# Side-chain recognition in a minibinder for a DUF6596 protein

The target was a DUF6596 domain-containing protein from Micrococcales.

Target sequence: MLVAELLGDEPEAWGLAALLTFAQSRAPARASEPWPPIQEQDTALWDSRLIRQAEAFLHRAHRLGAPLGRFQLEAAIQSVHGDRKRTGRLDTGRLLQLYDGLIAVAPTQGAVAARAAVLAADK

Starting minibinder sequence: SFNVDFEKVEDLISFLRKFLANGNNTPTDFAEAAKLAFKFYKRLEAGKGSSPEAAKDLQELLDFLESIQ

Predicted complex (target, then binder):
Amino acid sequence: MLVAELLGDEPEAWGLAALLTFAQSRAPARASEPWPPIQEQDTALWDSRLIRQAEAFLHRAHRLGAPLGRFQLEAAIQSVHGDRKRTGRLDTGRLLQLYDGLIAVAPTQGAVAARAAVLAADK
Amino acid sequence: SFNVDFEKVEDLISFLRKFLANGNNTPTDFAEAAKLAFKFYKRLEAGKGSSPEAAKDLQELLDFLESIQ
């Protein structure tokens, strides 16, 4: 069965697929618990093939043109972290924009705390 | 309730990560898991996580995950 037949025109389903794929891409960096925060993880342990696949899923969600929901925003945050593997730098301005959007549509204590951690690390 | 309150989404994602980490999962596997999980998530978001419909949607997700182990 084709991926397009499964996910159809539901941008948030494509976003969730991306989020799961991003999460799996970092499985080697989480070899034991507790694992390090994502900003402290060694990006050499991340699977580039799965990062590219996750980005392809997220791109398909964006092409559908709907406003971003929580799964697309969460996946976009993971994509910004994934870019650190390629560039060596974290785009904290973009992260803060994405966390503001995430909190507006899905306010959780975890999202608020994660945004605060981005601000603290940006010193 | 079971209490998963993972805030439910993170616990759902952690659950899926556990099952998917052990396989040679294809893009189709991630897509099917996402489809079924999103269906269940919509029940949670509507406050209907304890409904018979949510239980059915969750069971469909679990059945799929067992099928790809």

All structures and binding effects described here were predicted by computation, and none was measured.

## Trial 1. V4D+R17Q

In the V4D+R17Q variant, the binder's predicted hold on the target was stronger than at the start. Binder position 4, in a loop, made no steady target contact as either residue, while Gln17 in helix 1 lay against target Ala23 as the arginine had. Elsewhere, new hydrogen bonds joined binder Glu10 to target Thr108 and the backbone of binder Leu20 to target Gln24. The benefit may therefore have been indirect, and neither replacement could be credited alone. This variant became the reference, the design on which further replacements were made and judged.

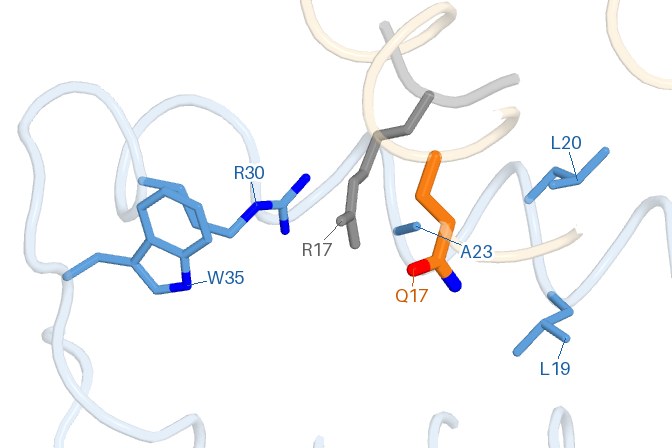
R17Q is shown near target Leu19, Leu20, Ala23, Arg30 and Trp35, with the old side chain gray, the new one orange and target residues blue. Only one of the repeated predictions is pictured each time, with dashes for its possible hydrogen bonds; only those that persist from model to model count as bonds in the text.

## Trial 2. E32V+A33V+K56E

After E32V+A33V+K56E, the binder showed a predicted gain in affinity over the reference. In helix 2, Val32 kept the glutamate's contact with target Leu6, and Val33 rested on target Leu20, which the alanine had only grazed. Binder position 56 in helix 3 stayed out of steady contact, and the hydrogen bond to target Thr108 disappeared. Better nonpolar coverage of the two leucines was a plausible cause of the gain. All three replacements were carried forward.

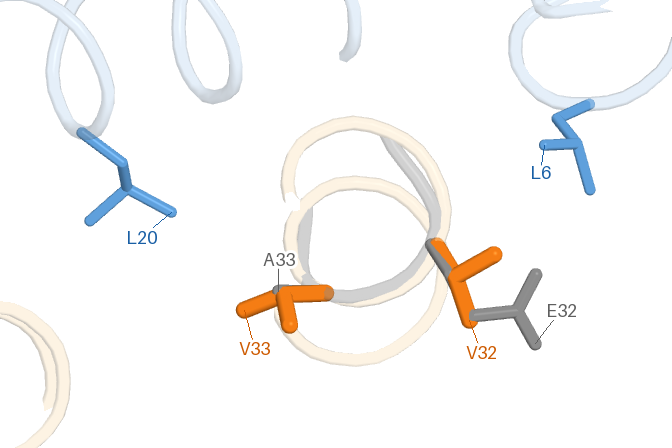
E32V and A33V are shown with target Leu6 and Leu20.

## Trial 3. A21T+A34V+F38W

The A21T+A34V+F38W variant lost much of its predicted affinity. In helix 1, Thr21 lacked the alanine's backbone hydrogen bond to target Gln24. In helix 2, Val34 reached target Leu7 as well as Leu16 and Ala17, while Trp38 kept the phenylalanine's partners except target Glu10. Binder Phe30 traded target Thr21 and Gln24 for Ala17 and Phe57, and binder Pro27 left target Gln53, suggesting that added bulk had disturbed the seating of the helix. The reference was retained.

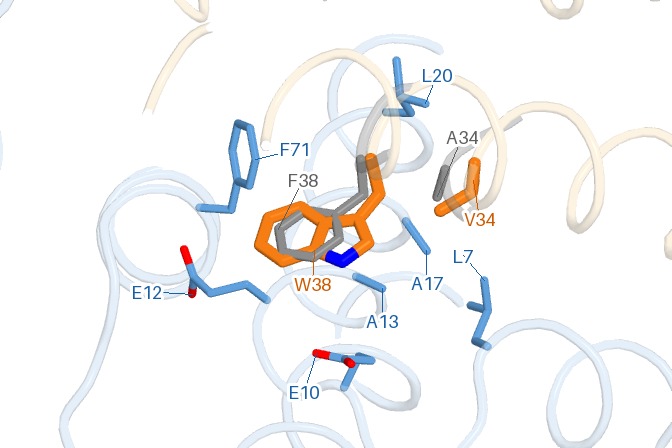
F38W and A34V are shown with target residues including Leu7, Glu10, Ala13, Ala17 and Phe71.

## Trial 4. L16F+F30W

The complex with the L16F+F30W variant was predicted to be far less tight than that of the reference. Phe16 in binder helix 1 still met target Leu20. Trp30 in helix 2 kept target Leu20 and Gln24 but lost Thr21, and neighboring binder Ala31 parted from target Leu6. Neither larger side chain found a new partner, so a poorer fit of shape seemed likely. Both were discarded.

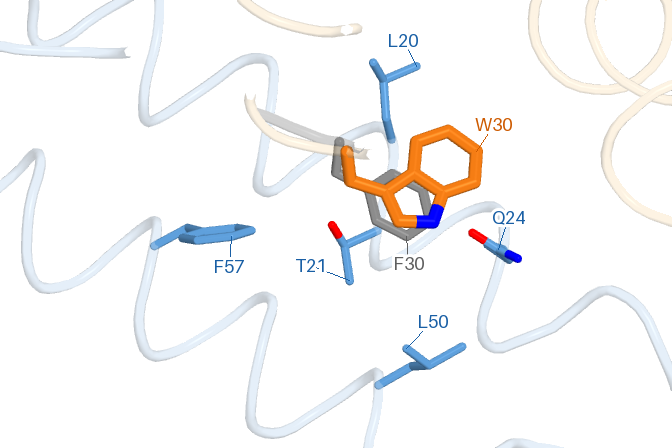
F30W is shown with target Leu20, Thr21, Gln24, Leu50 and Phe57.

## Trial 5. K35E

In the K35E variant, the binder's modelled hold was far weaker. Glu35 in helix 2 touched target Leu6 as the lysine had, although binder Ala31 lost that leucine. This small difference hardly explained so large an effect. Lysine's longer hydrocarbon stem may have covered Leu6 better, or a negative charge may have been unwelcome near the target's acidic Asp9, Glu10 and Glu12. Lys35 was kept.

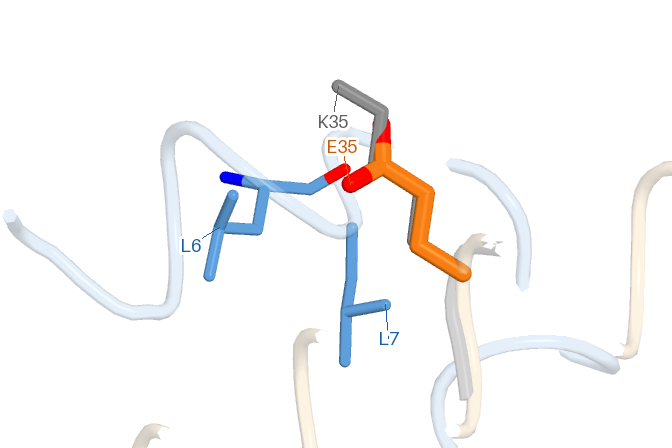
K35E is shown with target Leu6 and Leu7.

## Trial 6. V9T+A31I+V33I

After V9T+A31I+V33I, the binder showed a computed loss in affinity relative to the reference. Thr9 in helix 1 stayed against target Arg70 and Phe71, though with a more polar side chain. In helix 2, Ile31 added target Trp14 and Phe57 to the alanine's partners, Val3, Leu6 and Leu7, but Ile33 only brushed target Leu20. Extra bulk at one point may have loosened the packing at another. None of the three was adopted.

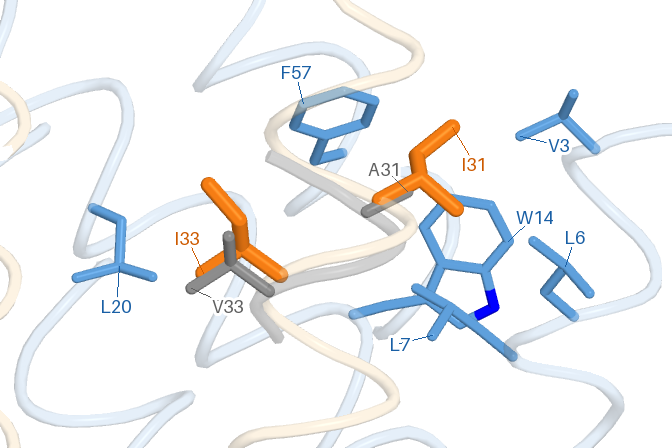
A31I and V33I are shown with target Val3, Leu6, Leu7, Trp14, Leu20 and Phe57.

## Trial 7. L16Y+K35A

The L16Y+K35A variant lost a great deal of predicted affinity. Binder Tyr16 remained on target Leu20, whereas Ala35 only skimmed target Leu6 and Leu7. In helix 1, binder Leu20 gained packing against target Gln24, but binder Val9 and Ile13 both left target Phe71. Removing the lysine's cover of Leu6 was a plausible cost, although it could not be separated from the effect of the tyrosine. The reference stood.

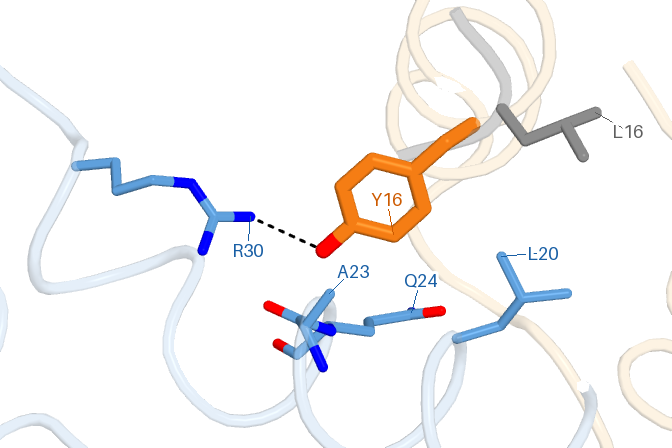
L16Y is shown with target Leu20, Ala23, Gln24 and Arg30.

## Trial 8. A37S

The A37S complex was predicted to be less tight than the reference complex. Alanine and serine at this helix 2 position both made only glancing contact with target Leu16, so the contacts did not explain the result. A hydroxyl beside a leucine may have given up water without finding a hydrogen-bond partner, and serine also favors helices less than alanine does. Ala37 was retained.

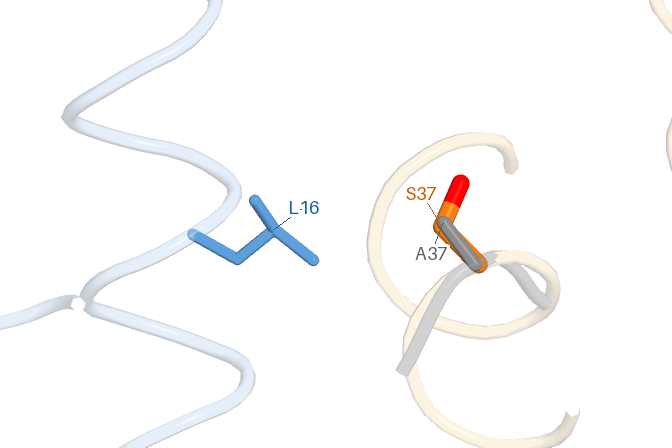
A37S is shown with target Leu16.

## Trial 9. V33F+A34M

In the V33F+A34M variant, the predicted hold on the target was far weaker. No reliable bound arrangement emerged, leaving the new contacts unknown. In the reference, binder Val33 lay on target Leu20, and binder Ala34 on target Leu16 and Ala17. Two much larger side chains probably could not fit where the helices approached so closely, and both were dropped.

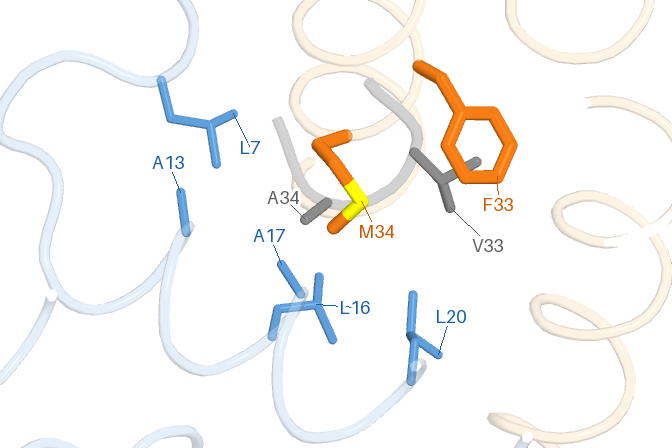
A34M and V33F are shown with target Leu7, Ala13, Leu16, Ala17 and Leu20.

## Trial 10. E10P+I13T+V33I

After E10P+I13T+V33I, computed affinity fell below that of the reference. In binder helix 1, Pro10 gave up the glutamate's salt bridge to target Arg70, and Thr13 lost the isoleucine's packing against target Phe71. The binder shifted, its Val9 also left Phe71, and its Ile33 again scarcely reached target Leu20. Any of these losses could have contributed, as could proline's constraint on the backbone. The reference was unchanged.

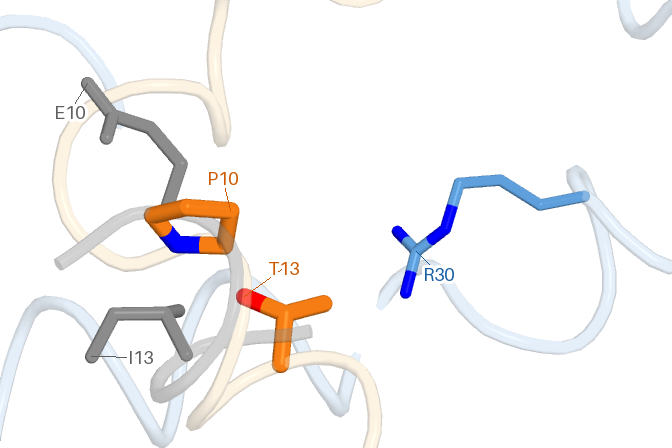
I13T and E10P are shown with target Arg30, the old binder laid onto the new pose.

## Trial 11. F38K

The F38K variant suffered a large loss of predicted affinity. Phe38 in helix 2 had rested against target Glu10, Glu12, Ala13 and Phe71, whereas the lysine variant could not be placed with confidence. Despite its two glutamates, this site apparently called for a nonpolar ring against Ala13 and Phe71 more than for a complementary charge. Phe38 was kept.

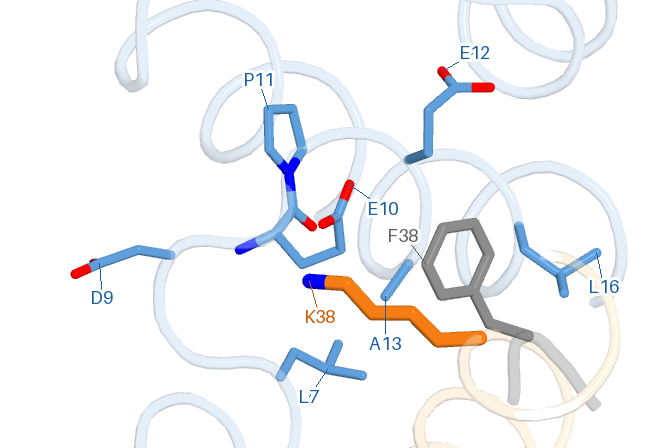
F38K is shown with target residues including Asp9, Glu10, Glu12 and Ala13, the variant laid onto the earlier design's pose.

## Trial 12. F30Y+A31S+A34K

The complex with F30Y+A31S+A34K was predicted to be far less tight than that of the reference. Its geometry was too uncertain to assign contacts. The three original helix 2 residues had covered a largely nonpolar target strip that included Val3, Leu6, Leu7, Leu16, Ala17 and Leu20. Burying two hydroxyls and a long, charged side chain there would probably have been costly. The variant was set aside.

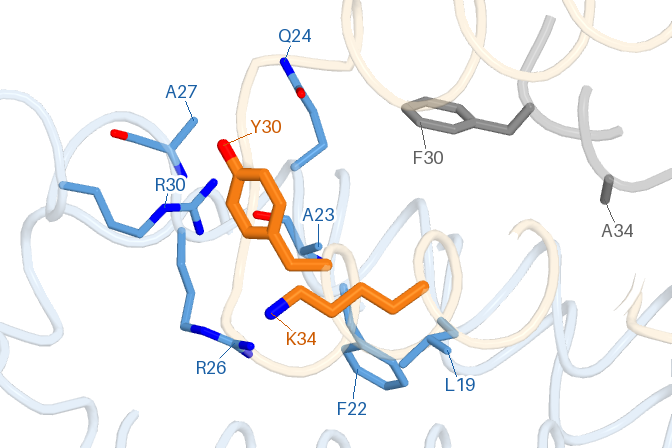
F30Y and A34K are shown with target residues including Leu19, Ala23, Gln24 and Arg26, the variant laid onto the earlier design's pose.

## Trial 13. E60L

In the E60L variant, the binder's predicted hold was stronger. Position 60 in helix 3 made no steady target contact before or after, yet the interface changed elsewhere. The backbone of binder Asn22 gained a hydrogen bond to target Gln24, binder Phe30 reached target Phe57, and binder Leu62 met target Arg70. In exchange, binder Val9 and Ile13 left target Phe71, and binder Leu16 left target Leu20. The leucine presumably acted indirectly, perhaps through the packing of the binder's own helices. This variant became the reference.

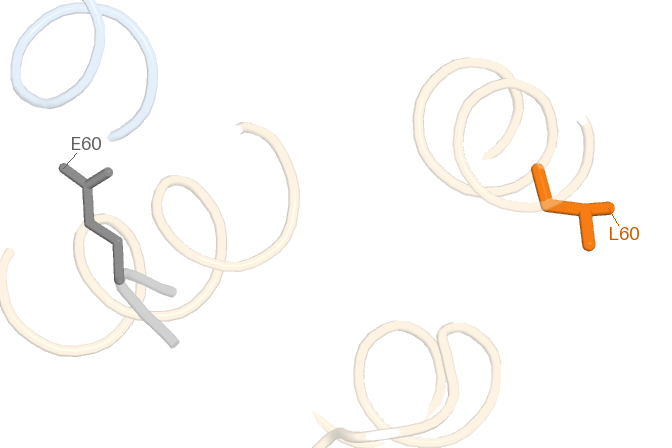
E60L is shown with the old binder laid onto the new pose and no target residue close enough to be drawn.

## Trial 14. F30L+A34K

After F30L+A34K, the binder showed a large predicted loss in affinity relative to the new reference. Binder Phe30 had engaged target Leu20, Thr21, Gln24, Leu50 and Phe57, whereas the leucine made only marginal contacts. Binder Lys34 left target Leu16 and hydrogen-bonded to target Thr21, and binder Glu66 bonded to target Thr108, but binder Leu20 and Asn25 lost their hydrogen bonds to target Gln24. The new polar contacts apparently did not repay these losses, and neither replacement was kept.

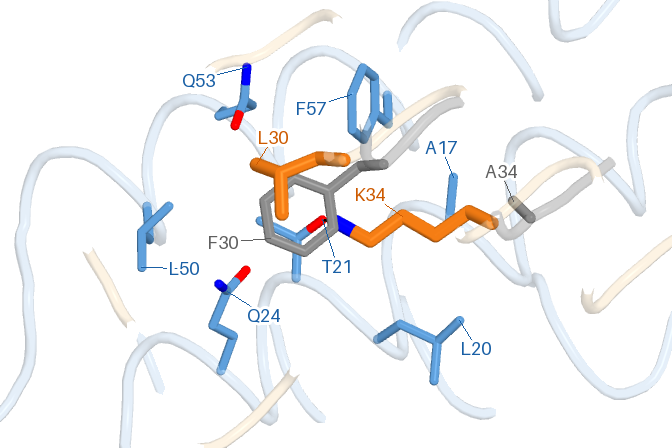
A34K and F30L are shown with target residues including Ala17, Thr21, Gln24, Leu50 and Phe57.

## Trial 15. E66N+I68W

The E66N+I68W variant kept about the same predicted affinity. In helix 3, position 66 exchanged a faint contact with target Gly110 for one with Glu74. Trp68 preserved the isoleucine's packing against target Ala23 and backbone hydrogen bond to Arg30, adding packing against Arg30 and a backbone hydrogen bond to target Arg26. Binder Gln69, however, lost target Leu19 and Gln78. Gains and losses may have cancelled, and the reference stood.

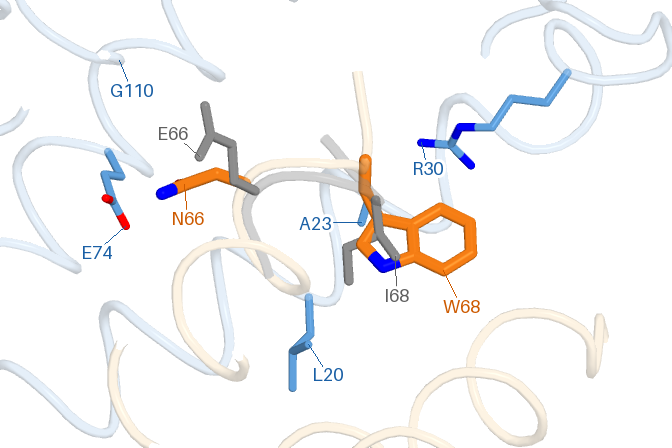
I68W and E66N are shown with target Leu20, Ala23, Arg30, Glu74 and Gly110.

## Trial 16. A34L+L62S

The A34L+L62S complex was computed to be far less tight than the reference complex. Binder Leu34 added target Leu7, but binder Pro27 left target Gln53, and binder Leu20 and Asn25 lost their hydrogen bonds to target Gln24. In helix 3, Ser62 offered a hydrogen bond to target Arg70 in place of the leucine's packing against Arg70 and Phe71. Crowding at position 34 and lost nonpolar cover at 62 were both plausible causes. Neither replacement was adopted.

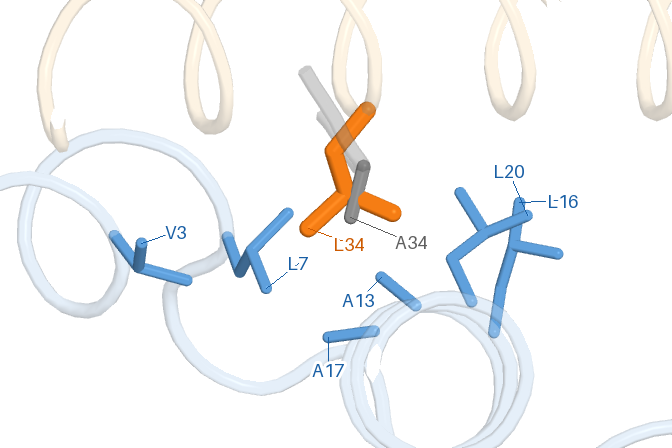
A34L is shown with target Val3, Leu7, Ala13, Leu16, Ala17 and Leu20.

## Trial 17. F30Y+A34K

In the F30Y+A34K variant, the binder's modelled hold was far weaker. Binder Tyr30 formed a hydrogen bond to target Gln24 but lost target Leu20 and Leu50, while binder Lys34 exchanged target Leu16 for Ala13. Binder Asn25 no longer bonded to Gln24, and binder Val32 left target Leu6. Larger, more polar side chains again seemed ill suited to this face of helix 2, and the reference was retained.

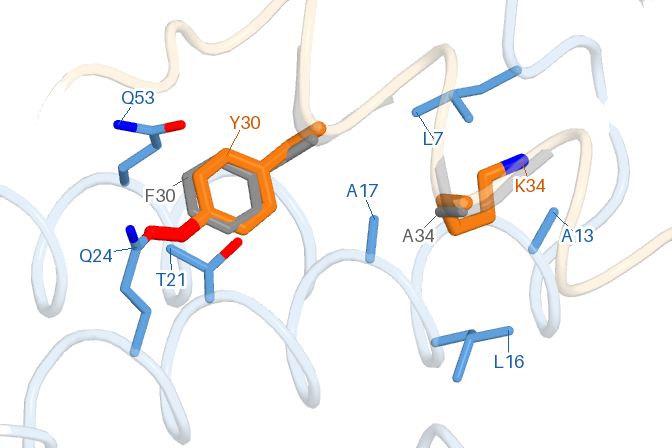
F30Y and A34K are shown with target residues including Ala13, Leu16, Ala17, Thr21 and Gln24.

## The resulting design and the target's preferences

The best design came from trial 13 and carried V4D+R17Q+E32V+A33V+K56E+E60L. It was predicted to bind far more tightly than the starting design, and its interface was modelled with confidence.

Final sequence: SFNDDFEKVEDLISFLQKFLANGNNTPTDFAVVAKLAFKFYKRLEAGKGSSPEAAEDLQLLLDFLESIQ

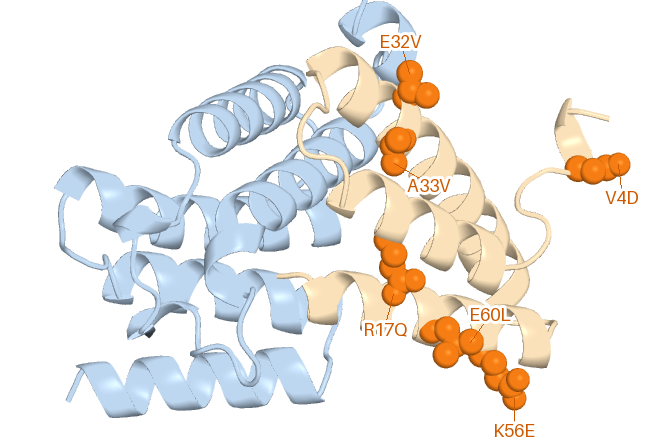
The whole final complex is shown with the target pale blue, the binder pale orange and side chains that differ from the start as orange spheres.

The predictions favored a closely seated helix 2, with small residues between two phenylalanines. Binder Phe30 covered the target patch around Leu20 and Phe57, and binder Phe38 the patch around Ala13 and Phe71. Between them, alanine was preferred at binder positions 31, 34 and 37, while Val32, Val33 and Lys35 supplied flanking side chains, with positions 32 and 35 covering target Leu6.

Around this core, the favored design placed binder Tyr41, Leu62 and Leu65 against target Phe71, and binder Pro27 against target Gln53. Target Gln24 was hydrogen-bonded by binder Asn25 and the backbones of binder Leu20 and Asn22. Leucine was also favored at binder position 60, away from the interface.

The predictions argued most directly against glutamate at binder position 35, serine at 37 and lysine at 38, each tested alone. Every variant that enlarged Ala34 or replaced Phe30 also fared far worse, although each carried more than one replacement. Added bulk or new hydrogen bonds were not favored when they came at the expense of helix 2's close nonpolar fit.